The surface this nanobody covers is a helical face of the ATP synthase epsilon chain from a Puniceicoccaceae bacterium, where leucine, isoleucine and alanine side chains lie among polar and charged ones. All structures here are generated by a model, and all effects on binding are predicted from them rather than measured.

Target: MLKLEIISPFEKVLSTEAKQVILPTQMGEVGLLKGHVPLMTQLKLGVLKVFSSGGEVSYAIKGGYAQLVANTVSVLTDEARASSDINAADLQTEISALEKKLVDLESEAEASGTKEHASAHQQERIREALRFCQLQASLLNQR

Starting nanobody: DVQLVESGGGLVQPGGSLRLSCAASESYFSLFSMAWYRQGPGEQRELVAVISSDGTTKYADSVKGRFTISRDNAKNMVYLLMSNLRPEDTAVYYCNRVFLGPWGQGTQVTVSS

Predicted starting complex, target first:
């Protein structure tokens, strides 16, 4: 069995044993089993899959970093959501709020003229959050 | 992987009408605001019309009163009804979620006498 830990800035999201972990890496999906050679890789926005004696569980991962050392898989990510924790109404509320923030930032930039350049990073962070919402929404259609 | 397919474009005379369709492959698109964009020859892609998840609509000034956006979430469809078409409406029209890519192939609308 592998040991798997998923960690975000505010909490340890998951600590469990797994038969296999599938990582969403920049180069594609990578499957990890007990005895796999040490690995360090960057994760893309995607689905992390955990196979255990209880079956398959999927997590939406907002990018990050993973390592495998001594049969322990450590995943560090800005945000993770178990497929079972995703709620369509909550997700729709979050999507609407993020869309409004982008509209507000665009309006603020037009009125100011100078804030257009200053807000570019914040706009991109909100677009990344929307992409993560889309990933979560796609898992609702698959369960 | 392409998840939105635009159709319904064609050649029309000035003053004519067309109805564009956008078929979404996944029902999750109903959670997002959806939009039609257009891109004329040598131009940047511009926003034409938006429909929010609750059905609220917004239009670019250049198309207000002539274009109507609608959606049918049960069929995973978004529509753009274009009336009183003008030569400056000539463009490739794209459907997508607001603020996100990637883009599909689009559908060509040509308004010419």
């Amino acid at each position: 069995m592998l040991k798997l830990e998923i960690i975000s800035p505010f909490e340890k999201v998951l600590s469990t044993e797994a038969k296999q972990v599938i990582l969403p890496t920049q180069m594609g999906e990578v499957g990890l089993l007990k005895g796999h050679v040490p690995l360090m890789t960057q994760l893309k926005l995607g689905v992390l899959k955990v196979f255990s004696s209880g079956g398959e569980v999927s997590y939406a991962i907002k990018g990050g970093y993973a390592q495998l050392v001594a049969n322990t898989v450590s995943v560090l990510t800005d945000e993770a959501r178990a497929s079972s924790d995703i709620n369509a109404a909550d997700l729709q509320t979050e999507i609407s709020a993020l869309e409004k923030k982008l509209v507000d930032l665009e309006s603020e930039a037009e009125a100011s003229g100078t804030k257009e350049h200053a807000s570019a990073h914040q706009q991109e962070r909100i677009r990344e959050a929307l992409r993560f919402c889309q990933l979560q929404a796609s898992l609702l259609n698959q369960r | 992987d392409v998840q939105l397919v635009e159709s319904g474009g064609g050649l029309v005379q000035p003053g004519g009408s067309l109805r564009l369709s956008c078929a979404a492959s996944e029902s999750y698109f109903s959670l997002f605001s959806m939009a039609w964009y257009r891109q004329g020859p040598g131009e940047q892609r511009e926003l034409v019309a938006v429909i929010s998840s609750d059905g609220t609509t917004k239009y670019a000034d250049s198309v207000k009163g002539r274009f109507t956006i609608s959606r049918d979430n049960a069929k995973n469809m978004v529509y753009l009804l274009m009336s009183n078409l003008r030569p400056e409406d000539t463009a490739v029209y794209y459907c997508n979620r607001v603020f996100l890519g990637p883009w599909g192939q689009g559908t060509q609308v040509t308004v010419s006498s």

Numbering runs sequentially along each chain, not by an antibody scheme. Every replacement is in the binder, and each trial is compared with the parent, the best design so far.

If F99Y and L100T are made in CDR3, does binding to the target suffer?

Prediction: Yes, binding is expected to suffer. F99 rests against target L102, V103 and E106, with a backbone hydrogen bond to target R127, but the tyrosine keeps only the L102 contact. The smaller, more polar T100 loses the leucine's hold on target L130. Reduced nonpolar packing is a likely cause, though the blame cannot be divided.

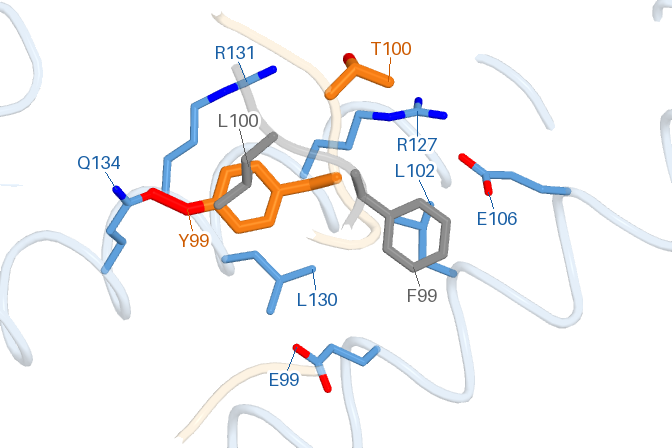
F99Y and L100T near target L102, E106 and L130, with old side chains gray, new ones orange and target residues blue. Each close-up shows one of several predicted models, with close polar atoms joined by dashes; the description keeps to bonds found in a majority of the models.

What happens to binding if we go with Y28S and L31F in CDR1, plus F99Y?

Prediction: It improves in the model, and this variant becomes the parent. S28 trades the tyrosine's broad packing for a hydrogen bond to target Q134, still touching A137. F31 keeps the leucine's contacts with target Q92 and I95, reaches A88, L91 and A137, and adds a backbone hydrogen bond to Q92. Y99 retains target E106 and R127 but loses L102. The larger ring at 31 plausibly fills a nonpolar patch, although no replacement is tested alone.

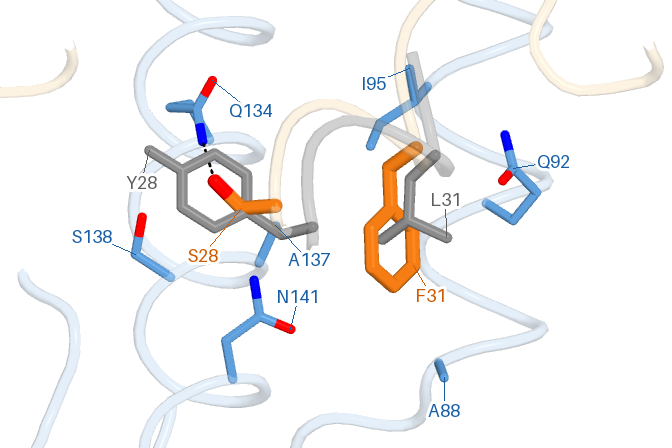
L31F and Y28S beside target A88, Q92, I95, Q134 and A137.

Is the variant with S28A, F32I and S33T, all in CDR1, a poorer binder than the parent?

Prediction: Yes, it is predicted to be far poorer. In the parent, S28 hydrogen-bonds to target Q134, F32 lies against target I95, C133 and Q134, and S33 hydrogen-bonds to target E99. The variant cannot be placed reliably, so the lost hydroxyl, lost ring and added methyl group are all merely suspects.

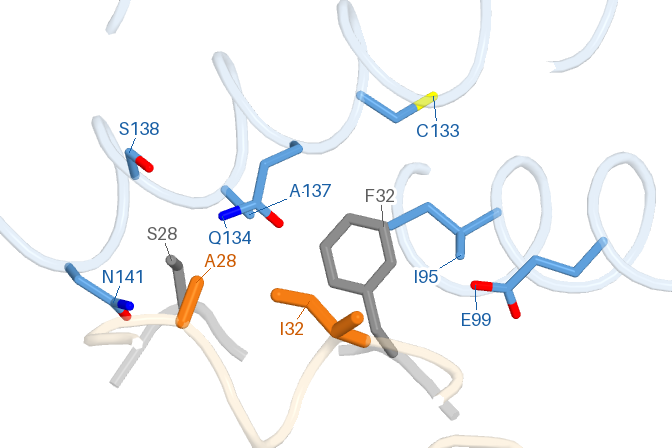
F32I and S28A with target I95, C133, Q134 and A137.

If V98R is made in CDR3, does binding suffer?

Prediction: No, computed binding actually improves, and R98 is carried forward. The valine only grazes target L102, whereas the long, positively charged arginine forms a salt bridge with target E106. Nearby contacts shift too, with binder Y99 gaining target E99 and binder L100 leaving target R127. This lone replacement earns the credit, probably through the charge pair.

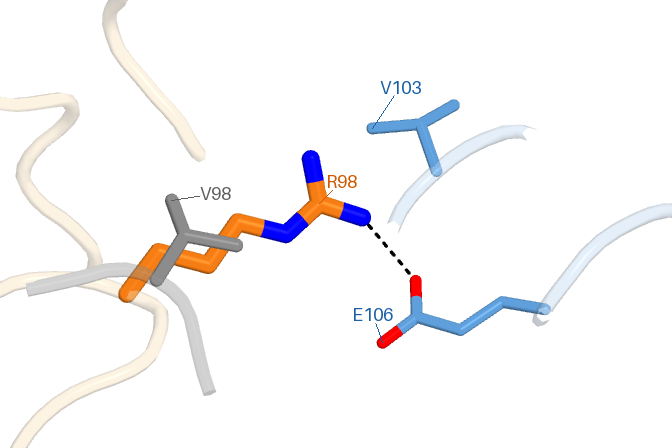
V98R beside target V103 and E106.

What happens to binding with S28R, S33R and R98S?

Prediction: Modelled binding gets much weaker. Bulky arginines replace the serines that hydrogen-bond to target Q134 and E99, and the arginine paired with target E106 is removed. No dependable bound structure emerges, so crowding and the missing salt bridge remain guesses at the cause.

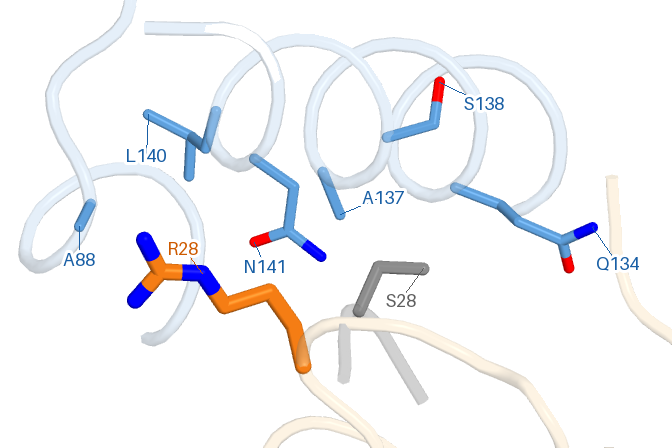
S28R near target Q134, A137, S138 and N141.

Is the variant carrying E26Q, F32Y and Y99R a poorer binder than the parent?

Prediction: Yes, it is expected to be much poorer. In the parent, CDR1 residue E26 hydrogen-bonds to target N141, F32 sits against target I95, C133 and Q134, and Y99 covers target E99 and L102. The replacements remove a negative charge, add a hydroxyl and exchange a ring for a positive charge. The resulting pose is too uncertain to show which matters.

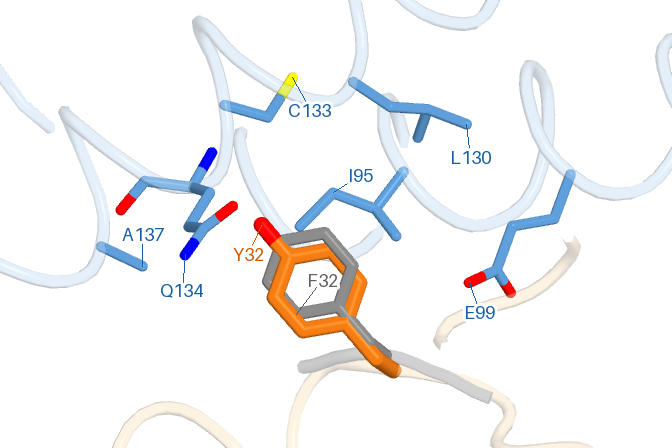
F32Y among target I95, L130, C133 and Q134.

If F31L and S33R are made, does binding suffer?

Prediction: Yes, predicted binding suffers badly. F31L gives up the ring spanning target A88, L91, Q92, I95 and A137, while S33R replaces the serine bonded to target E99. Arginine may look like a natural partner for that glutamate, but there may be room only for a short side chain. Without a trustworthy pose, this stays conjecture.

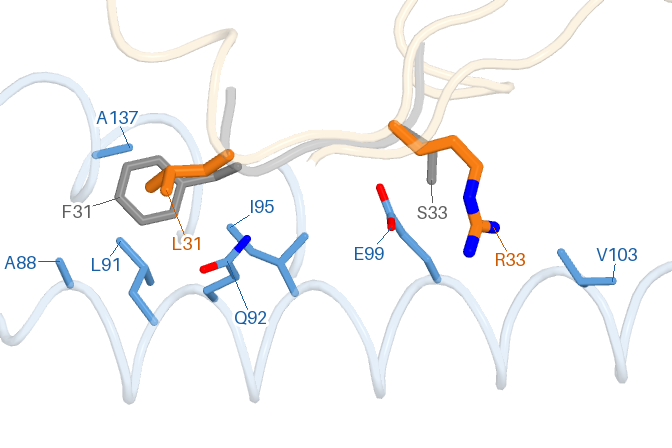
F31L and S33R with target L91, Q92, I95 and E99.

What happens to binding if we go with S30R in CDR1 and T56S in CDR2?

Prediction: It is computed to improve, and both replacements enter the parent. S30 hardly meets target Q92, while R30 reaches target N141 and hydrogen-bonds to it. Binder F31 also picks up target L140. Position 56 has no consistent contact before or after, so the arginine is the likelier contributor, though the trial does not separate them.

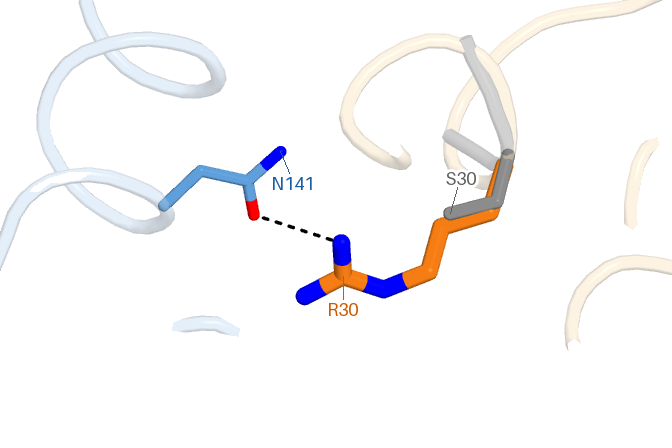
S30R beside target N141.

Is the variant with S28Y and F32Y a poorer binder than the parent?

Prediction: Yes, far poorer in the model. Y28 still hydrogen-bonds to target Q134 and spreads over A137 and S138. Y32 gives up target C133 but gains packing and a hydrogen bond at target L130. Elsewhere, binder F31 loses target L140, and binder Y99 its hydrogen bond to target E106. These contacts do not readily explain so large a drop; perhaps the extra bulk unsettles the fit.

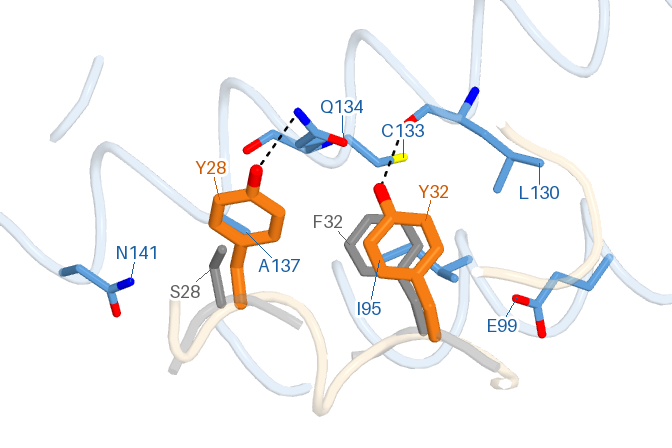
F32Y and S28Y near target I95, L130, C133, Q134 and A137.

If S28Y, R30L and F32E are made, does binding suffer?

Prediction: Yes, it is expected to suffer greatly, and no clear binding arrangement appears. Tyrosine enlarges the small residue beside target Q134, leucine cannot supply the arginine's side-chain hydrogen bond to target N141, and glutamate puts a charge where a ring meets target I95 and C133. Any of these could be costly.

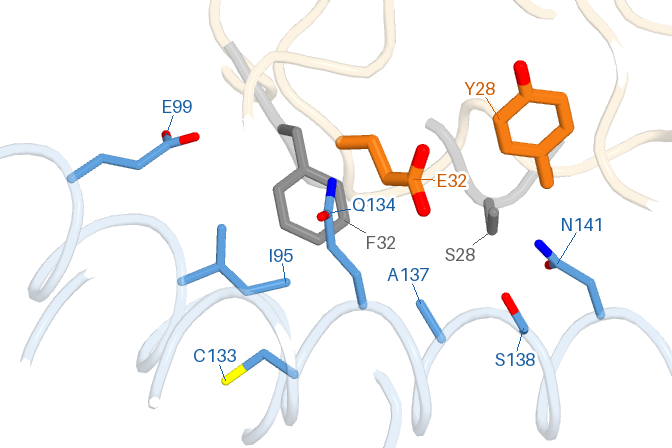
F32E and S28Y with target I95, C133, Q134 and S138.

What happens to binding with F31I and Y99S?

Prediction: Computed binding gets far weaker. I31 touches target L91, Q92 and I95 but lacks the ring's reach to A88, A137 and L140. S99 merely brushes target R127 and R131, where the tyrosine covers target E99, L102, E106 and L130 and hydrogen-bonds to E106. New contacts from binder V2 and L100 apparently cannot make up for the lost aromatic surfaces.

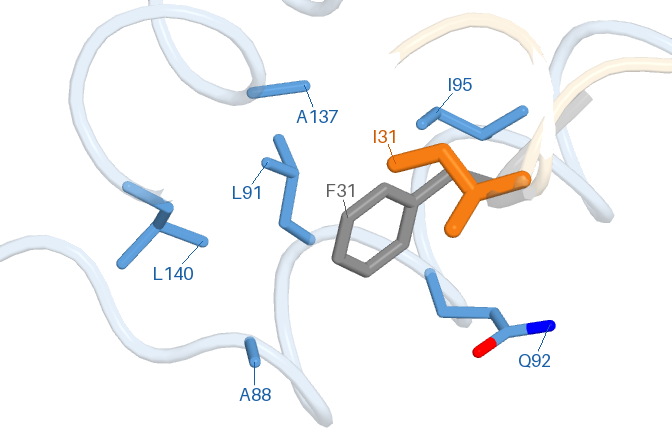
F31I among target A88, L91, Q92, I95, A137 and L140.

Is the S28V variant a poorer binder than the parent?

Prediction: Yes, it is predicted to be poorer. Valine leans on target A137 and S138 but has no hydroxyl to continue the serine's hydrogen bond to target Q134. Binder F31 and F32 lose target L140 and C133 respectively, and binder Y99 loses its hydrogen bond to target E106. This suggests that a small polar residue here helps seat the wider interface.

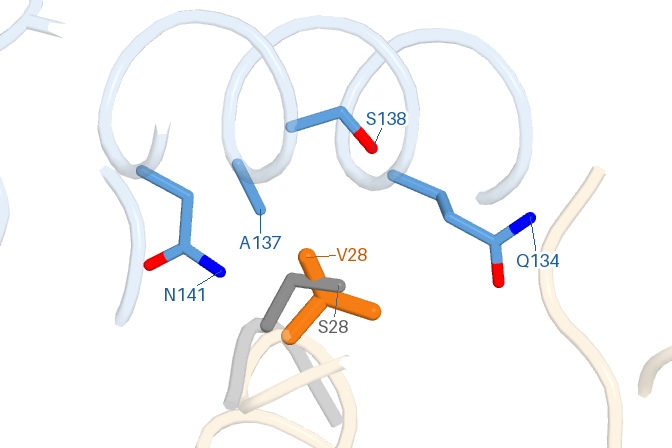
S28V beside target Q134, A137, S138 and N141.

If S27N is made in CDR1, does binding suffer?

Prediction: No, modelled binding holds roughly steady, and the parent keeps S27. The serine hydrogen-bonds to target N141, which the asparagine only skims. That bond may be dispensable because binder E26 and R30 also engage the same residue.

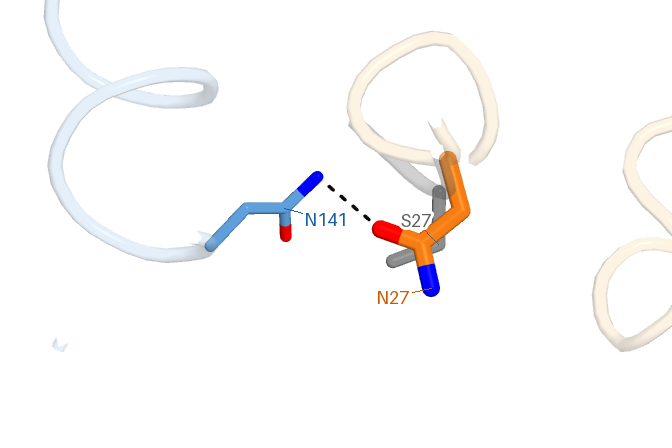
S27N next to target N141.

What happens to binding if we go with F31E, F32V and S53H?

Prediction: It is expected to get much weaker. In the parent, both rings press on target I95 and its surroundings, and CDR2 residue S53 hydrogen-bonds to target Q92. A charge at 31 and a smaller residue at 32 probably suit this largely nonpolar patch poorly, and histidine may crowd position 53. The variant's placement is too doubtful to confirm this.

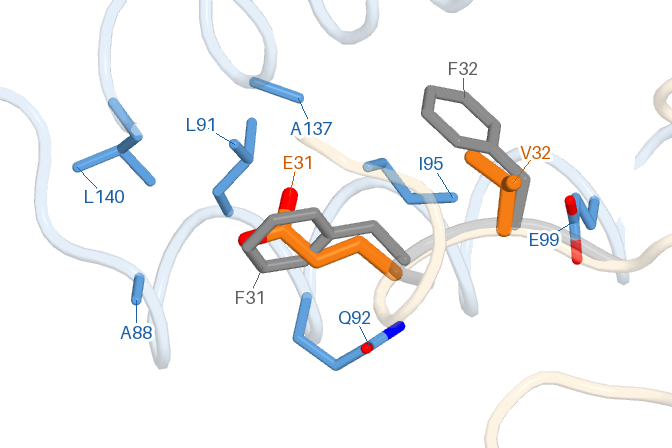
F31E and F32V, with the variant laid onto the parent's pose, near target A88, Q92, I95 and A137.

Is the variant with E26Y, R98N and L100Y a poorer binder than the parent?

Prediction: Yes, it is computed to be far poorer. Y26 loses the hydrogen bond to target N141, and the short, neutral N98 loses the salt bridge to target E106; neither finds a lasting new partner. Y100 meets target Q134 instead of L130 and R131, and binder S28 loses its bond to that glutamine. Losses at both ends of the site probably add up.

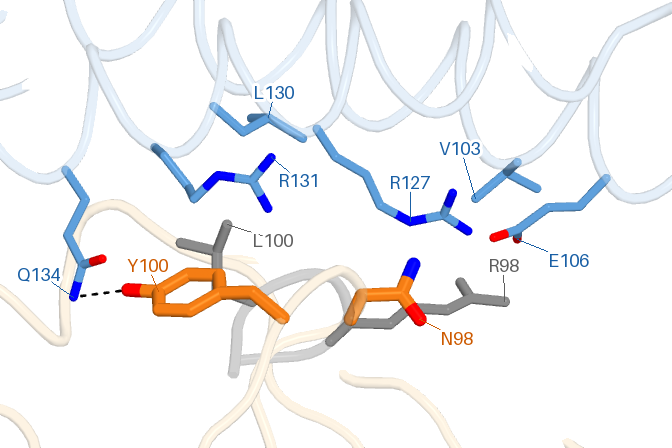
L100Y and R98N near target E106, L130, R131 and Q134.

The best design overall carries Y28S, S30R, L31F, T56S, V98R and F99Y. It is predicted to bind far better than the start, and its interface is modelled with confidence.

Final nanobody: DVQLVESGGGLVQPGGSLRLSCAASESSFRFFSMAWYRQGPGEQRELVAVISSDGSTKYADSVKGRFTISRDNAKNMVYLLMSNLRPEDTAVYYCNRRYLGPWGQGTQVTVSS

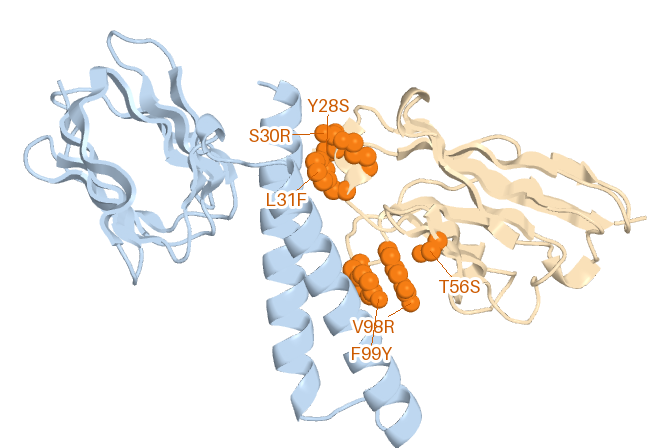
The whole final complex, with the target pale blue, the binder pale orange and side chains that differ from the start as orange spheres.

The predictions favor a binder with phenylalanines at 31 and 32, covering the patch around target I95, C133 and A137. Around them they favor small hydrogen-bonding residues: serines at 28, 33 and 53, facing target Q134, E99 and Q92, with the clearest evidence at 28. Binder E26 and R30 supply polar contacts to target N141, while position 27 tolerates asparagine.

In CDR3, they favor arginine at 98 to pair with target E106, an aromatic ring at 99 over target L102, and leucine at 100 against target L130. Binder R97 also bonds to target Q134 but is never varied. They disfavor valine at 28 and, on the evidence of combined replacements only, bulky residues at 28 or 33, smaller or charged ones at 31, 32 or 99, tyrosine at 32, and loss of the positive charge at 98.